Changes to a minibinder against an RsbRD N-terminal domain-containing protein

The target was an RsbRD N-terminal domain-containing protein from Comamonadaceae, possibly a single domain of it.

Target sequence: MRLADFLDRYRDAIVDEAAEFAKSLPSLKNATDETLRDHFAQCLEAIATDIRAPQSRTQSIEKSQGKAPRGPATTAAEEHGVARANSGLTTSQLVSEYRALRASVLRLWLDHHADSGHIVDDITRFNEAVDQALAESIVRFEEQVDSWRHIFLGVVGHDLRTRRSMPWR

Starting binder sequence: SSKKAKKVKKMAIKLLRLVRKKLPEDEFTDNMKDLIKEVKKLMKKLDDTDDDDDDEQDKISEKALDVAQRLFMVFMNKMMQ

The two are predicted to dock like this:
């Protein structure tokens, strides 16, 4: 079975493992199943679509570096980054989720489902897509953290007595 | 003593008061409880650090600011639910 087909057919099993890993993170302990799963199903769907598409050597390099061109639409990996920032994860915890996802997919696929004729090509394409997804997720995670930092400093710097006399007029 | 440490401690106290005022303690998530504990631990560590050791005070203050920001994010997300 090609890896893209595996991602589609076994998506729920893969997301179950990703959710179990997320549950082990201190910031997500006792979170709801919806929160634990977040956008992982959509991430896997996007990755499956990506690795089926023809790819140039330039595109391969760009994805490995997390520099693939972004379209106008928000990706599932970007949405996951925002959601985990809002849940108070650290960057290390977010990175660990992608490491765990990669490990689960490759282990489950190689153990019982891999097509021997395409193993190297499929692993290569999958790793590039995960590296790109991780980069997208981190950028949006850090943007969201920075946005909340500005709000936090504004709220606490102005004190809880936020009403002011009219400034100059 | 460090100016950063003094500012961060004041901000942390204001944040903890805001959270307690706006959210009943039985509605705190486990993540919020852990973040509150860590903020308090870092404030105590800051109090226990020599007034002359500005580098250590700044280091603790950066960590405390990070944890306080994460507590604020989780608190605001909870309040918007």
């Amino acid at each position: 079975m090609r890896l893209a087909d595996f991602l589609d057919r076994y998506r729920d099993a893969i997301v179950d493992e990703a959710a179990e890993f997320a549950k082990s993170l201190p910031s997500l302990k006792n979170a709801t199943d919806e929160t634990l799963r977040d956008h992982f199903a959509q991430c896997l769907e996007a990755i499956a679509t990506d690795i089926r598409a023809p790819q140039s050597r330039t595109q391969s390099i760009e994805k490995s570096q997390g520099k693939a061109p972004r379209g106008p639409a928000t990706t599932a990996a970007e949405e996951h980054g925002v959601a985990r920032a809002n849940s108070g994860l650290t960057t290390s915890q977010l990175v660990s989720e992608y490491r765990a996802l990669r490990a689960s997919v490759l282990r489950l696929w190689l153990d019982h489902h891999a097509d021997s004729g395409h193993i190297v090509d499929d692993i290569t394409r999958f790793n590039e897509a995960v590296d790109q997804a991780l980069a997208e997720s981190i950028v949006r995670f850090e943007e969201q953290v920075d946005s909340w930092r500005h709000i936090f400093l504004g709220v606490v710097g102005h004190d809880l007595r936020t009403r002011r006399s009219m400034p100059w007029r | 003593s460090s100016k950063k440490a003094k500012k961060v401690k004041k901000m942390a106290i204001k944040l903890l008061r805001l959270v307690r005022k706006k959210l009943p303690e039985d509605e705190f998530t486990d993540n919020m409880k852990d973040l509150i504990k860590e903020v308090k631990k870092l404030m105590k560590k800051l109090d226990d650090t020599d007034d002359d050791d500005d580098d250590e005070q700044d280091k603790i203050s950066e960590k405390a600011l990070d944890v306080a920001q994460r507590l604020f994010m989780v608190f605001m997300n909870k309040m918007m639910q």

Every structure and binding effect described here was computed, so however plausible, each is a prediction and not a measurement.

1. The first mutant carried p.Leu15Ile in the binder's first helix, where leucine had rested against target Phe152. Compared with the starting design, the change was predicted to impair binding, so that design remained the incumbent. Isoleucine left Phe152 and only grazed target Val156. Although equally hydrophobic, it branches closer to the backbone and probably could not reach the ring as leucine did.

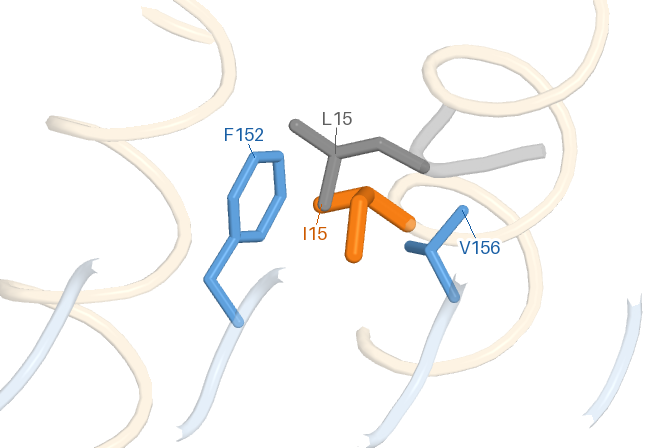
The p.Leu15Ile change near target Phe152 and Val156, with the old side chain gray, the new one orange and target residues blue. In every panel, a dashed line is a polar contact in that particular model; the text goes by what most predictions agree on, which may be fewer bonds.

2. In the third helix, p.Phe72Met replaced a ring that lay against target Trp148, Ile151, Phe152 and Val155. This mutant was far less likely to bind, by the model, and was dropped. It could not be placed reliably on the target, so its contacts were unknown. A flexible, unbranched side chain may have filled this hydrophobic patch too loosely.

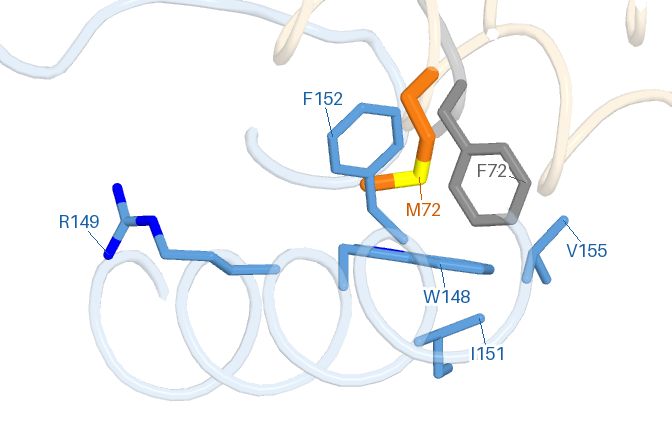
The p.Phe72Met change with target Trp148, Arg149, Ile151, Phe152 and Val155.

3. The change p.Lys4Phe fell near the start of the first helix, where lysine had no lasting contact with the target. It was expected to enhance affinity, and the mutant became the incumbent. Phenylalanine settled against target Leu160 and Arg163, while binder Lys7 gained contact with target Asp159. The ring probably extended the interface by covering leucine and the hydrocarbon part of arginine.

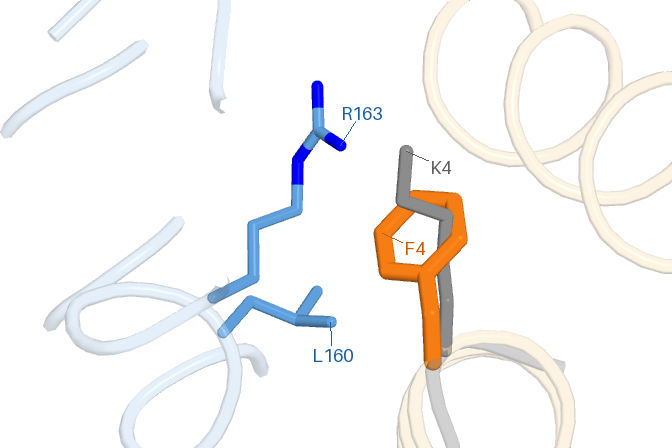
The p.Lys4Phe change with target Leu160 and Arg163, the old binder overlaid on the new pose.

4. Binder Asn77, in the third helix, touched target Asn86 before p.Asn77Gln lengthened it by a methylene. The model made this mutant less likely to bind than the incumbent, and it was discarded. Glutamine still met Asn86 and also reached target Trp148, and binder Arg70 came against target Gly88. These added contacts did not explain the loss.

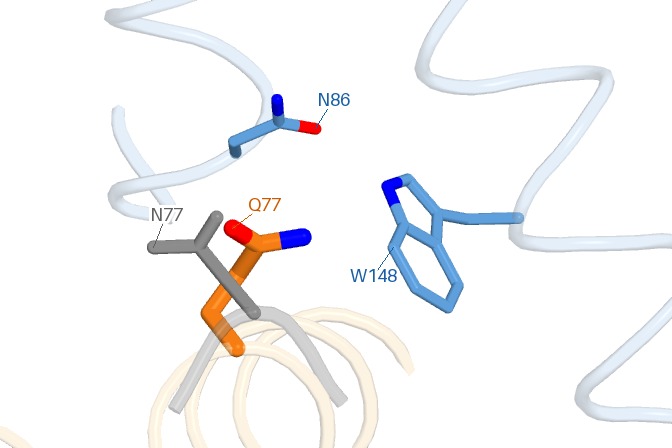
The p.Asn77Gln change with target Asn86 and Trp148.

5. With p.Lys14Arg, the first helix exchanged one positive residue for another. Lysine had leaned on target Val156 and hydrogen-bonded to the backbone of target Val155. Predicted binding was essentially unchanged, and the incumbent stayed. Arginine kept the Val156 contact and moved the hydrogen bond to that residue's backbone, apparently an even trade. Binder Arg70 again met target Gly88.

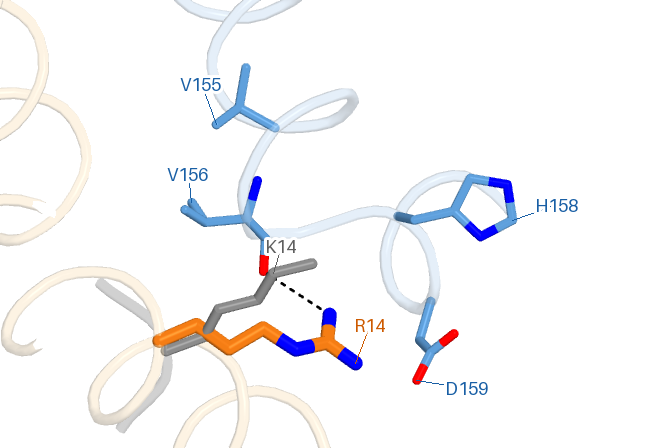
The p.Lys14Arg change with target Val155, Val156, His158 and Asp159.

6. In the second helix, p.Leu35Lys replaced a leucine that did not consistently touch the target. The change was predicted to improve binding and joined Phe4 in the new incumbent. Lysine formed a hydrogen bond to Ser27 in a target loop. Binder Met73 also gained contact with target Val145, while binder Phe72 lost target Trp148. A long side chain with a polar tip probably suited this loop, where leucine could offer no hydrogen bond.

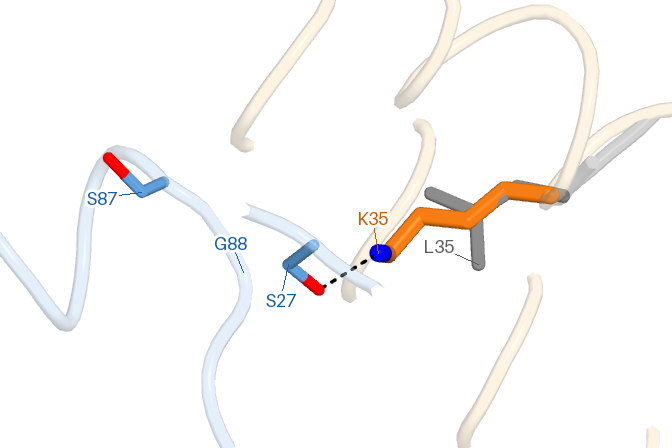
The p.Leu35Lys change with target Ser27, Ser87 and Gly88.

7. The change p.Gln69Val shortened a third-helix residue that lay against target Arg149 and Phe152 and hydrogen-bonded to Arg149 and the backbone of target Val145. The mutant was more likely to bind, by the model, and took over as incumbent, retaining Phe4 and Lys35. Valine gave up the hydrogen bonds but still touched Arg149 and Phe152. Elsewhere, binder Met11 gained target Leu153, binder Leu15 gained Phe152, and binder Lys35 bonded to the backbone of target Gly88. Binder Phe4 and Met11 lost target Leu160, and binder Asp30 no longer pressed against target Asn30. A compact nonpolar residue may have let the binder sit more snugly around Phe152, outweighing the lost bonds.

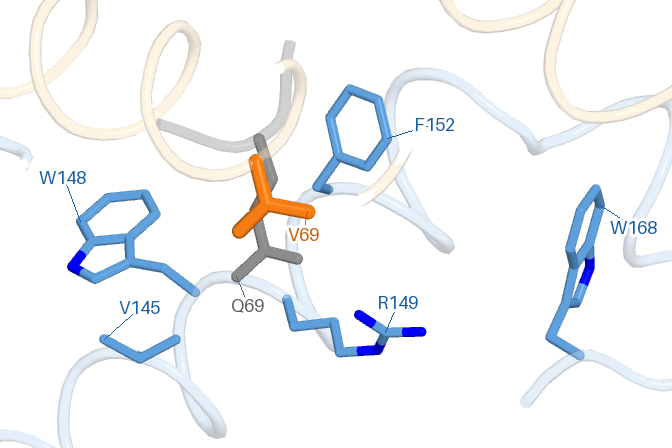
The p.Gln69Val change with target Val145, Trp148, Arg149, Phe152 and Trp168.

8. Next, p.Arg70Gly removed a third-helix side chain that rested on target Gly88. It was expected to reduce affinity sharply and was not kept. Glycine made no persistent contact, binder Met73 lost target Gln144, and binder Val74 lost target Ser87, although binder Asn77 gained a hydrogen bond to the backbone of target Asn86. Besides leaving the loop uncovered, glycine may have loosened the helix that carried much of the interface.

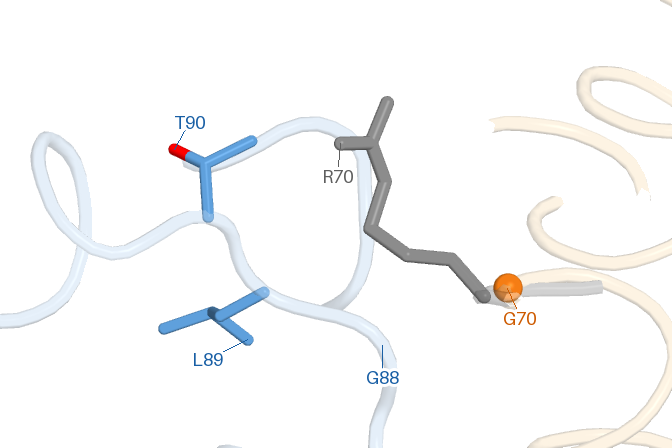
The p.Arg70Gly change with target Gly88, Leu89 and Thr90.

9. Further along that helix, p.Met76Gln altered a residue lying against target Trp148. The prediction was for impaired binding, and methionine was retained. Glutamine, which is similar in length, still touched Trp148. The likely difference was chemical: an amide costs more to remove from water than a thioether and makes a poorer partner for the indole ring.

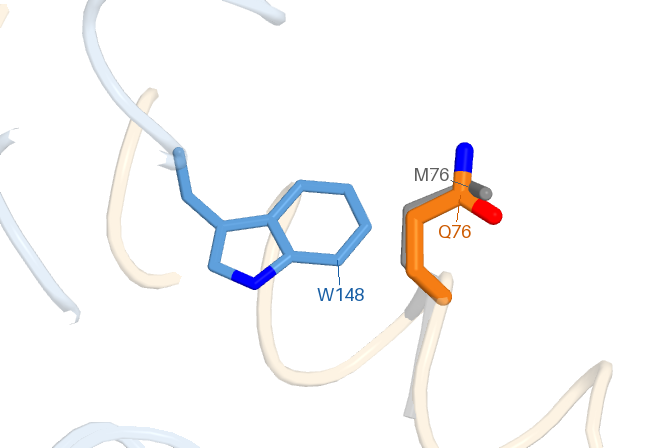
The p.Met76Gln change with target Trp148.

10. Position 72 was changed again with p.Phe72Leu. In the incumbent, its ring contacted target Trp148, Ile151 and Phe152. The mutant was about as likely to bind, by the model, and was not adopted. Leucine held Trp148 and Phe152 but missed Ile151. Binder Lys7 and Leu65 gained target Leu153, with Lys7 also bonding to its backbone, while binder Met11 lost target Leu153 and Gly157 and binder Lys14 lost target Val156. The shifts seemed to balance, suggesting that aromaticity was not required here.

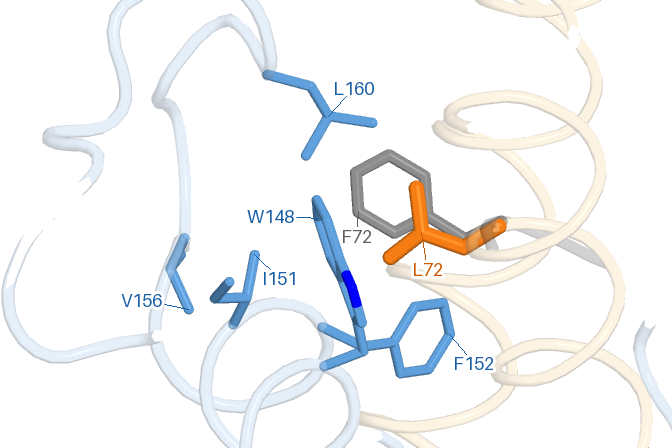
The p.Phe72Leu change with target Trp148, Ile151, Phe152, Val156 and Leu160.

11. The change p.Phe72Tyr added a hydroxyl to the same ring, set against target Trp148, Ile151 and Phe152. Expected affinity hardly moved, and phenylalanine stayed. Like leucine, tyrosine kept Trp148 and Phe152 without Ile151. The site seemed to accept a ring or a branched hydrophobe more readily than methionine, though methionine had been tried on an earlier design.

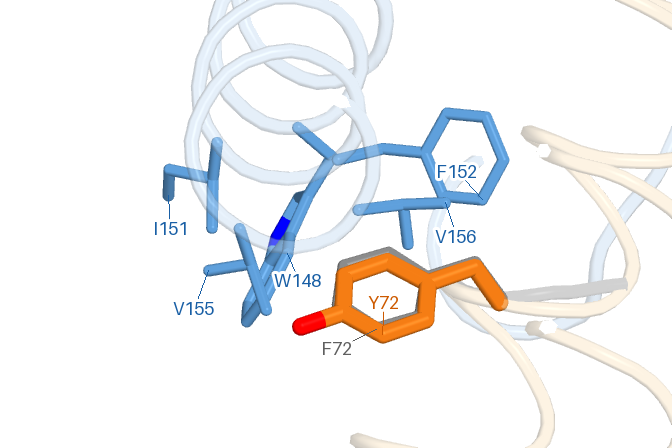
The p.Phe72Tyr change with target Trp148, Ile151, Phe152, Val155 and Val156.

12. At the end of the third helix, p.Met80Ser replaced another methionine touching target Trp148. No real effect on binding was predicted, so the incumbent stood. Serine made no sustained contact with the target. So near the chain's end, methionine had probably added little to the cover provided by binder Phe72, Met73 and Met76.

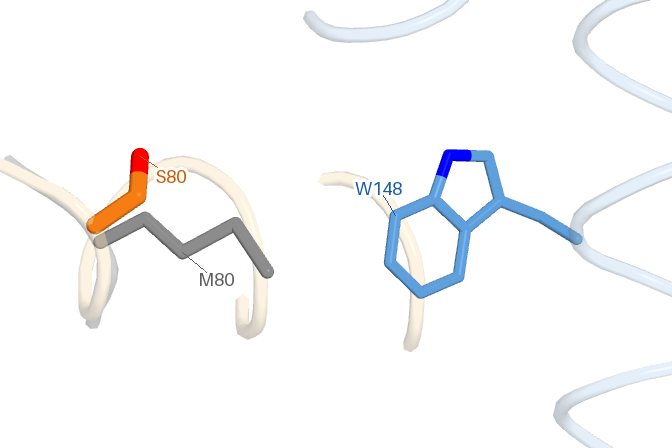
The p.Met80Ser change with target Trp148.

13. In the first helix, p.Lys14Met removed the charge from a residue that now touched target Val156 and formed a salt bridge with target Asp159. The change was expected to leave affinity about the same and was not carried forward. Methionine kept only the Val156 contact. Lysine, arginine and methionine all offered a long stem to that valine, and the salt bridge appeared dispensable.

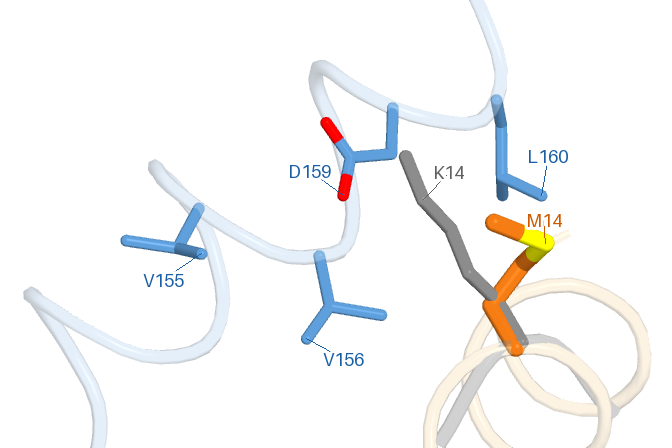
The p.Lys14Met change with target Val155, Val156, Asp159 and Leu160.

14. Binder Leu65, in the third helix, sat against target Phe152 until p.Leu65Asn made it polar. The change was predicted to impair binding severely and was rejected. Asparagine only brushed the ring. Its amide probably could not replace leucine's hydrophobic surface, and its weaker preference for helices may have added to the cost.

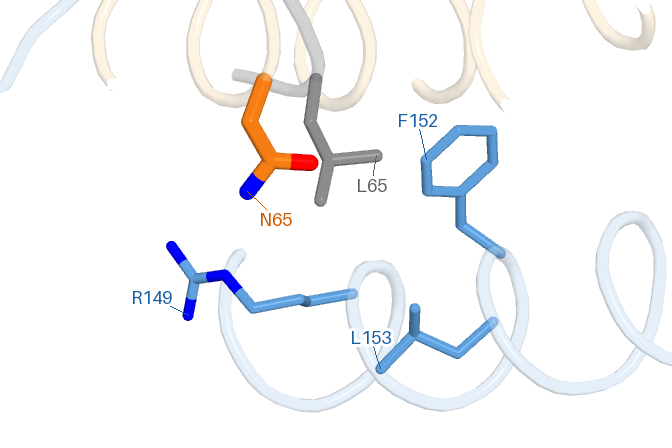
The p.Leu65Asn change with target Arg149, Phe152 and Leu153.

15. The change p.Ser2Ala lay in the loop at the binder's amino terminus, where serine had no regular target partner. By the model, binding was about as likely as before, and the incumbent was kept. Alanine found no partner either, presumably because the position was too far from the interface.

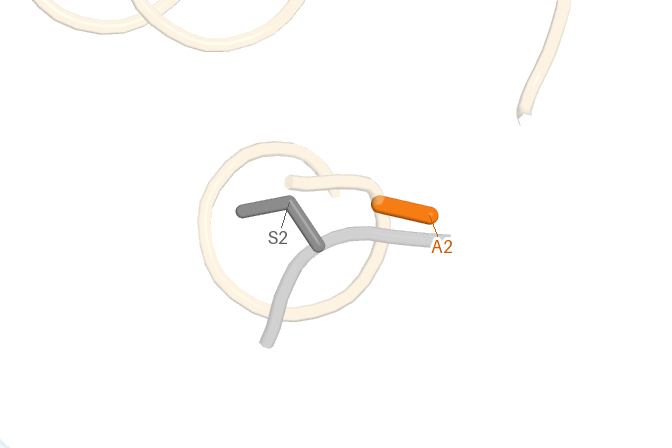
The p.Ser2Ala change, with no target residue near enough to be drawn.

16. In the third helix, p.Glu62Arg reversed the charge of a residue in marginal contact with target Arg169. Predicted binding stayed much the same, and glutamate was retained. The new arginine did not engage the target. Any attraction between glutamate and Arg169 had probably been too fleeting to matter.

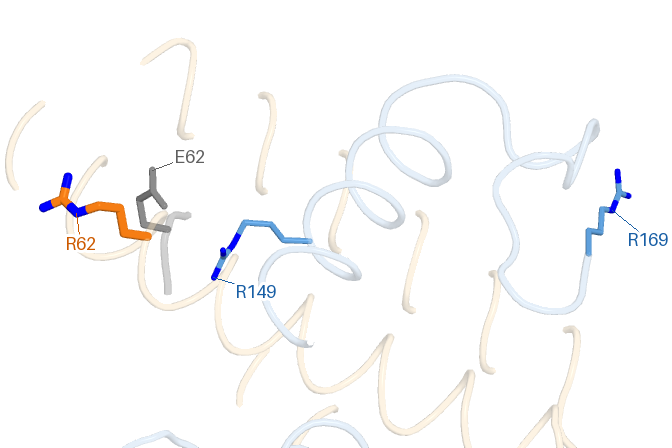
The p.Glu62Arg change with target Arg149 and Arg169.

17. With p.Lys10Trp, a large ring replaced a first-helix lysine that had no stable hold on the target. This was expected neither to enhance nor to reduce affinity appreciably, and the incumbent remained. Tryptophan reached target Leu160, but binder Lys14 lost target Val156. The gain and loss may have cancelled.

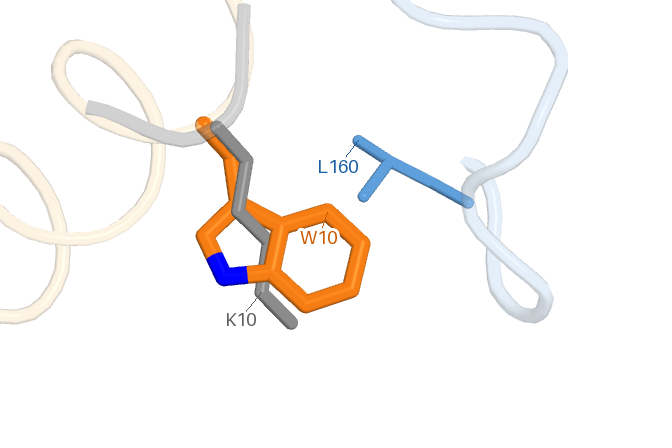
The p.Lys10Trp change with target Leu160.

18. The change p.Met11Ser shortened a first-helix residue that spanned target Phe152, Leu153, Val156 and Gly157. The mutant was much less likely to bind, by the model, and was set aside. Serine retained only Phe152. Binder Lys7 and Leu65 picked up target Leu153, and binder Glu62 formed a salt bridge with target Arg149. These contacts apparently could not make up for a long hydrophobic side chain in the middle of the patch.

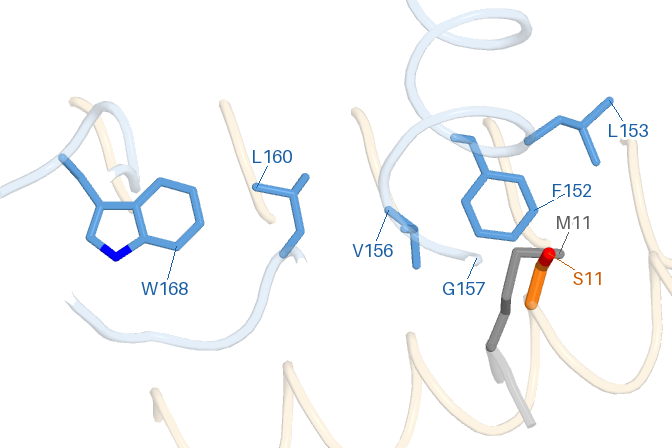
The p.Met11Ser change with target Phe152, Leu153, Val156, Gly157, Leu160 and Trp168.

The best design overall was mutant 7, which combined p.Lys4Phe, p.Leu35Lys and p.Gln69Val. It was predicted to bind far better than the starting design, and its interface was modelled with confidence.

Final binder sequence: SSKFAKKVKKMAIKLLRLVRKKLPEDEFTDNMKDKIKEVKKLMKKLDDTDDDDDDEQDKISEKALDVAVRLFMVFMNKMMQ

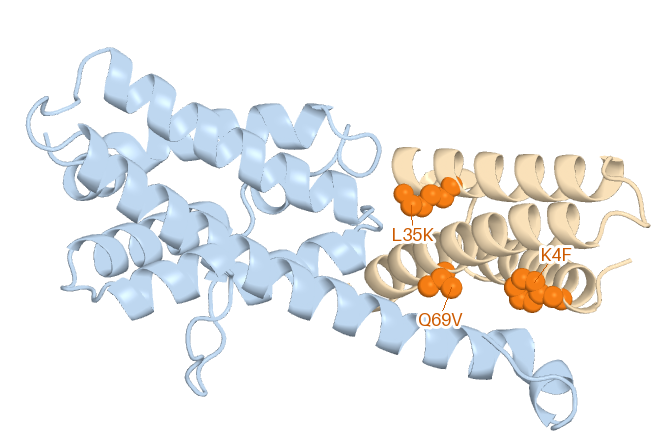
The final complex, with the target pale blue, the binder pale orange and the side chains that differ from the start as orange spheres.

The predictions favored, above all, hydrophobic cover for the target helix bearing Trp148 and Phe152. Around target Phe152, the binder did best with a long nonpolar Met11, leucines at 15 and 65, and a compact Val69. Binder position 72 bridged the two target rings and accepted phenylalanine, tyrosine or leucine. Against target Trp148, binder position 76 preferred methionine to glutamine; binder Met73 also lay there but was never varied.

At the target loops around Ser27 and Gly88, the predictions favored long side chains with polar tips, namely binder Lys35 and Arg70. Binder Asp30 and Asn31 supplied further hydrogen bonds but went untested. Binder Phe4 helped when introduced, though it had no lasting target contact in the final model. Binder positions 2, 10, 14, 62 and 80 tolerated the changes tried.

The predictions argued against polar replacements at binder positions 11, 65 and 76, and against isoleucine at 15, glycine at 70, methionine at 72 and glutamine at 77. Overall, they favored a close hydrophobic fit around target Trp148 and Phe152 over extra contacts or salt bridges at the rim.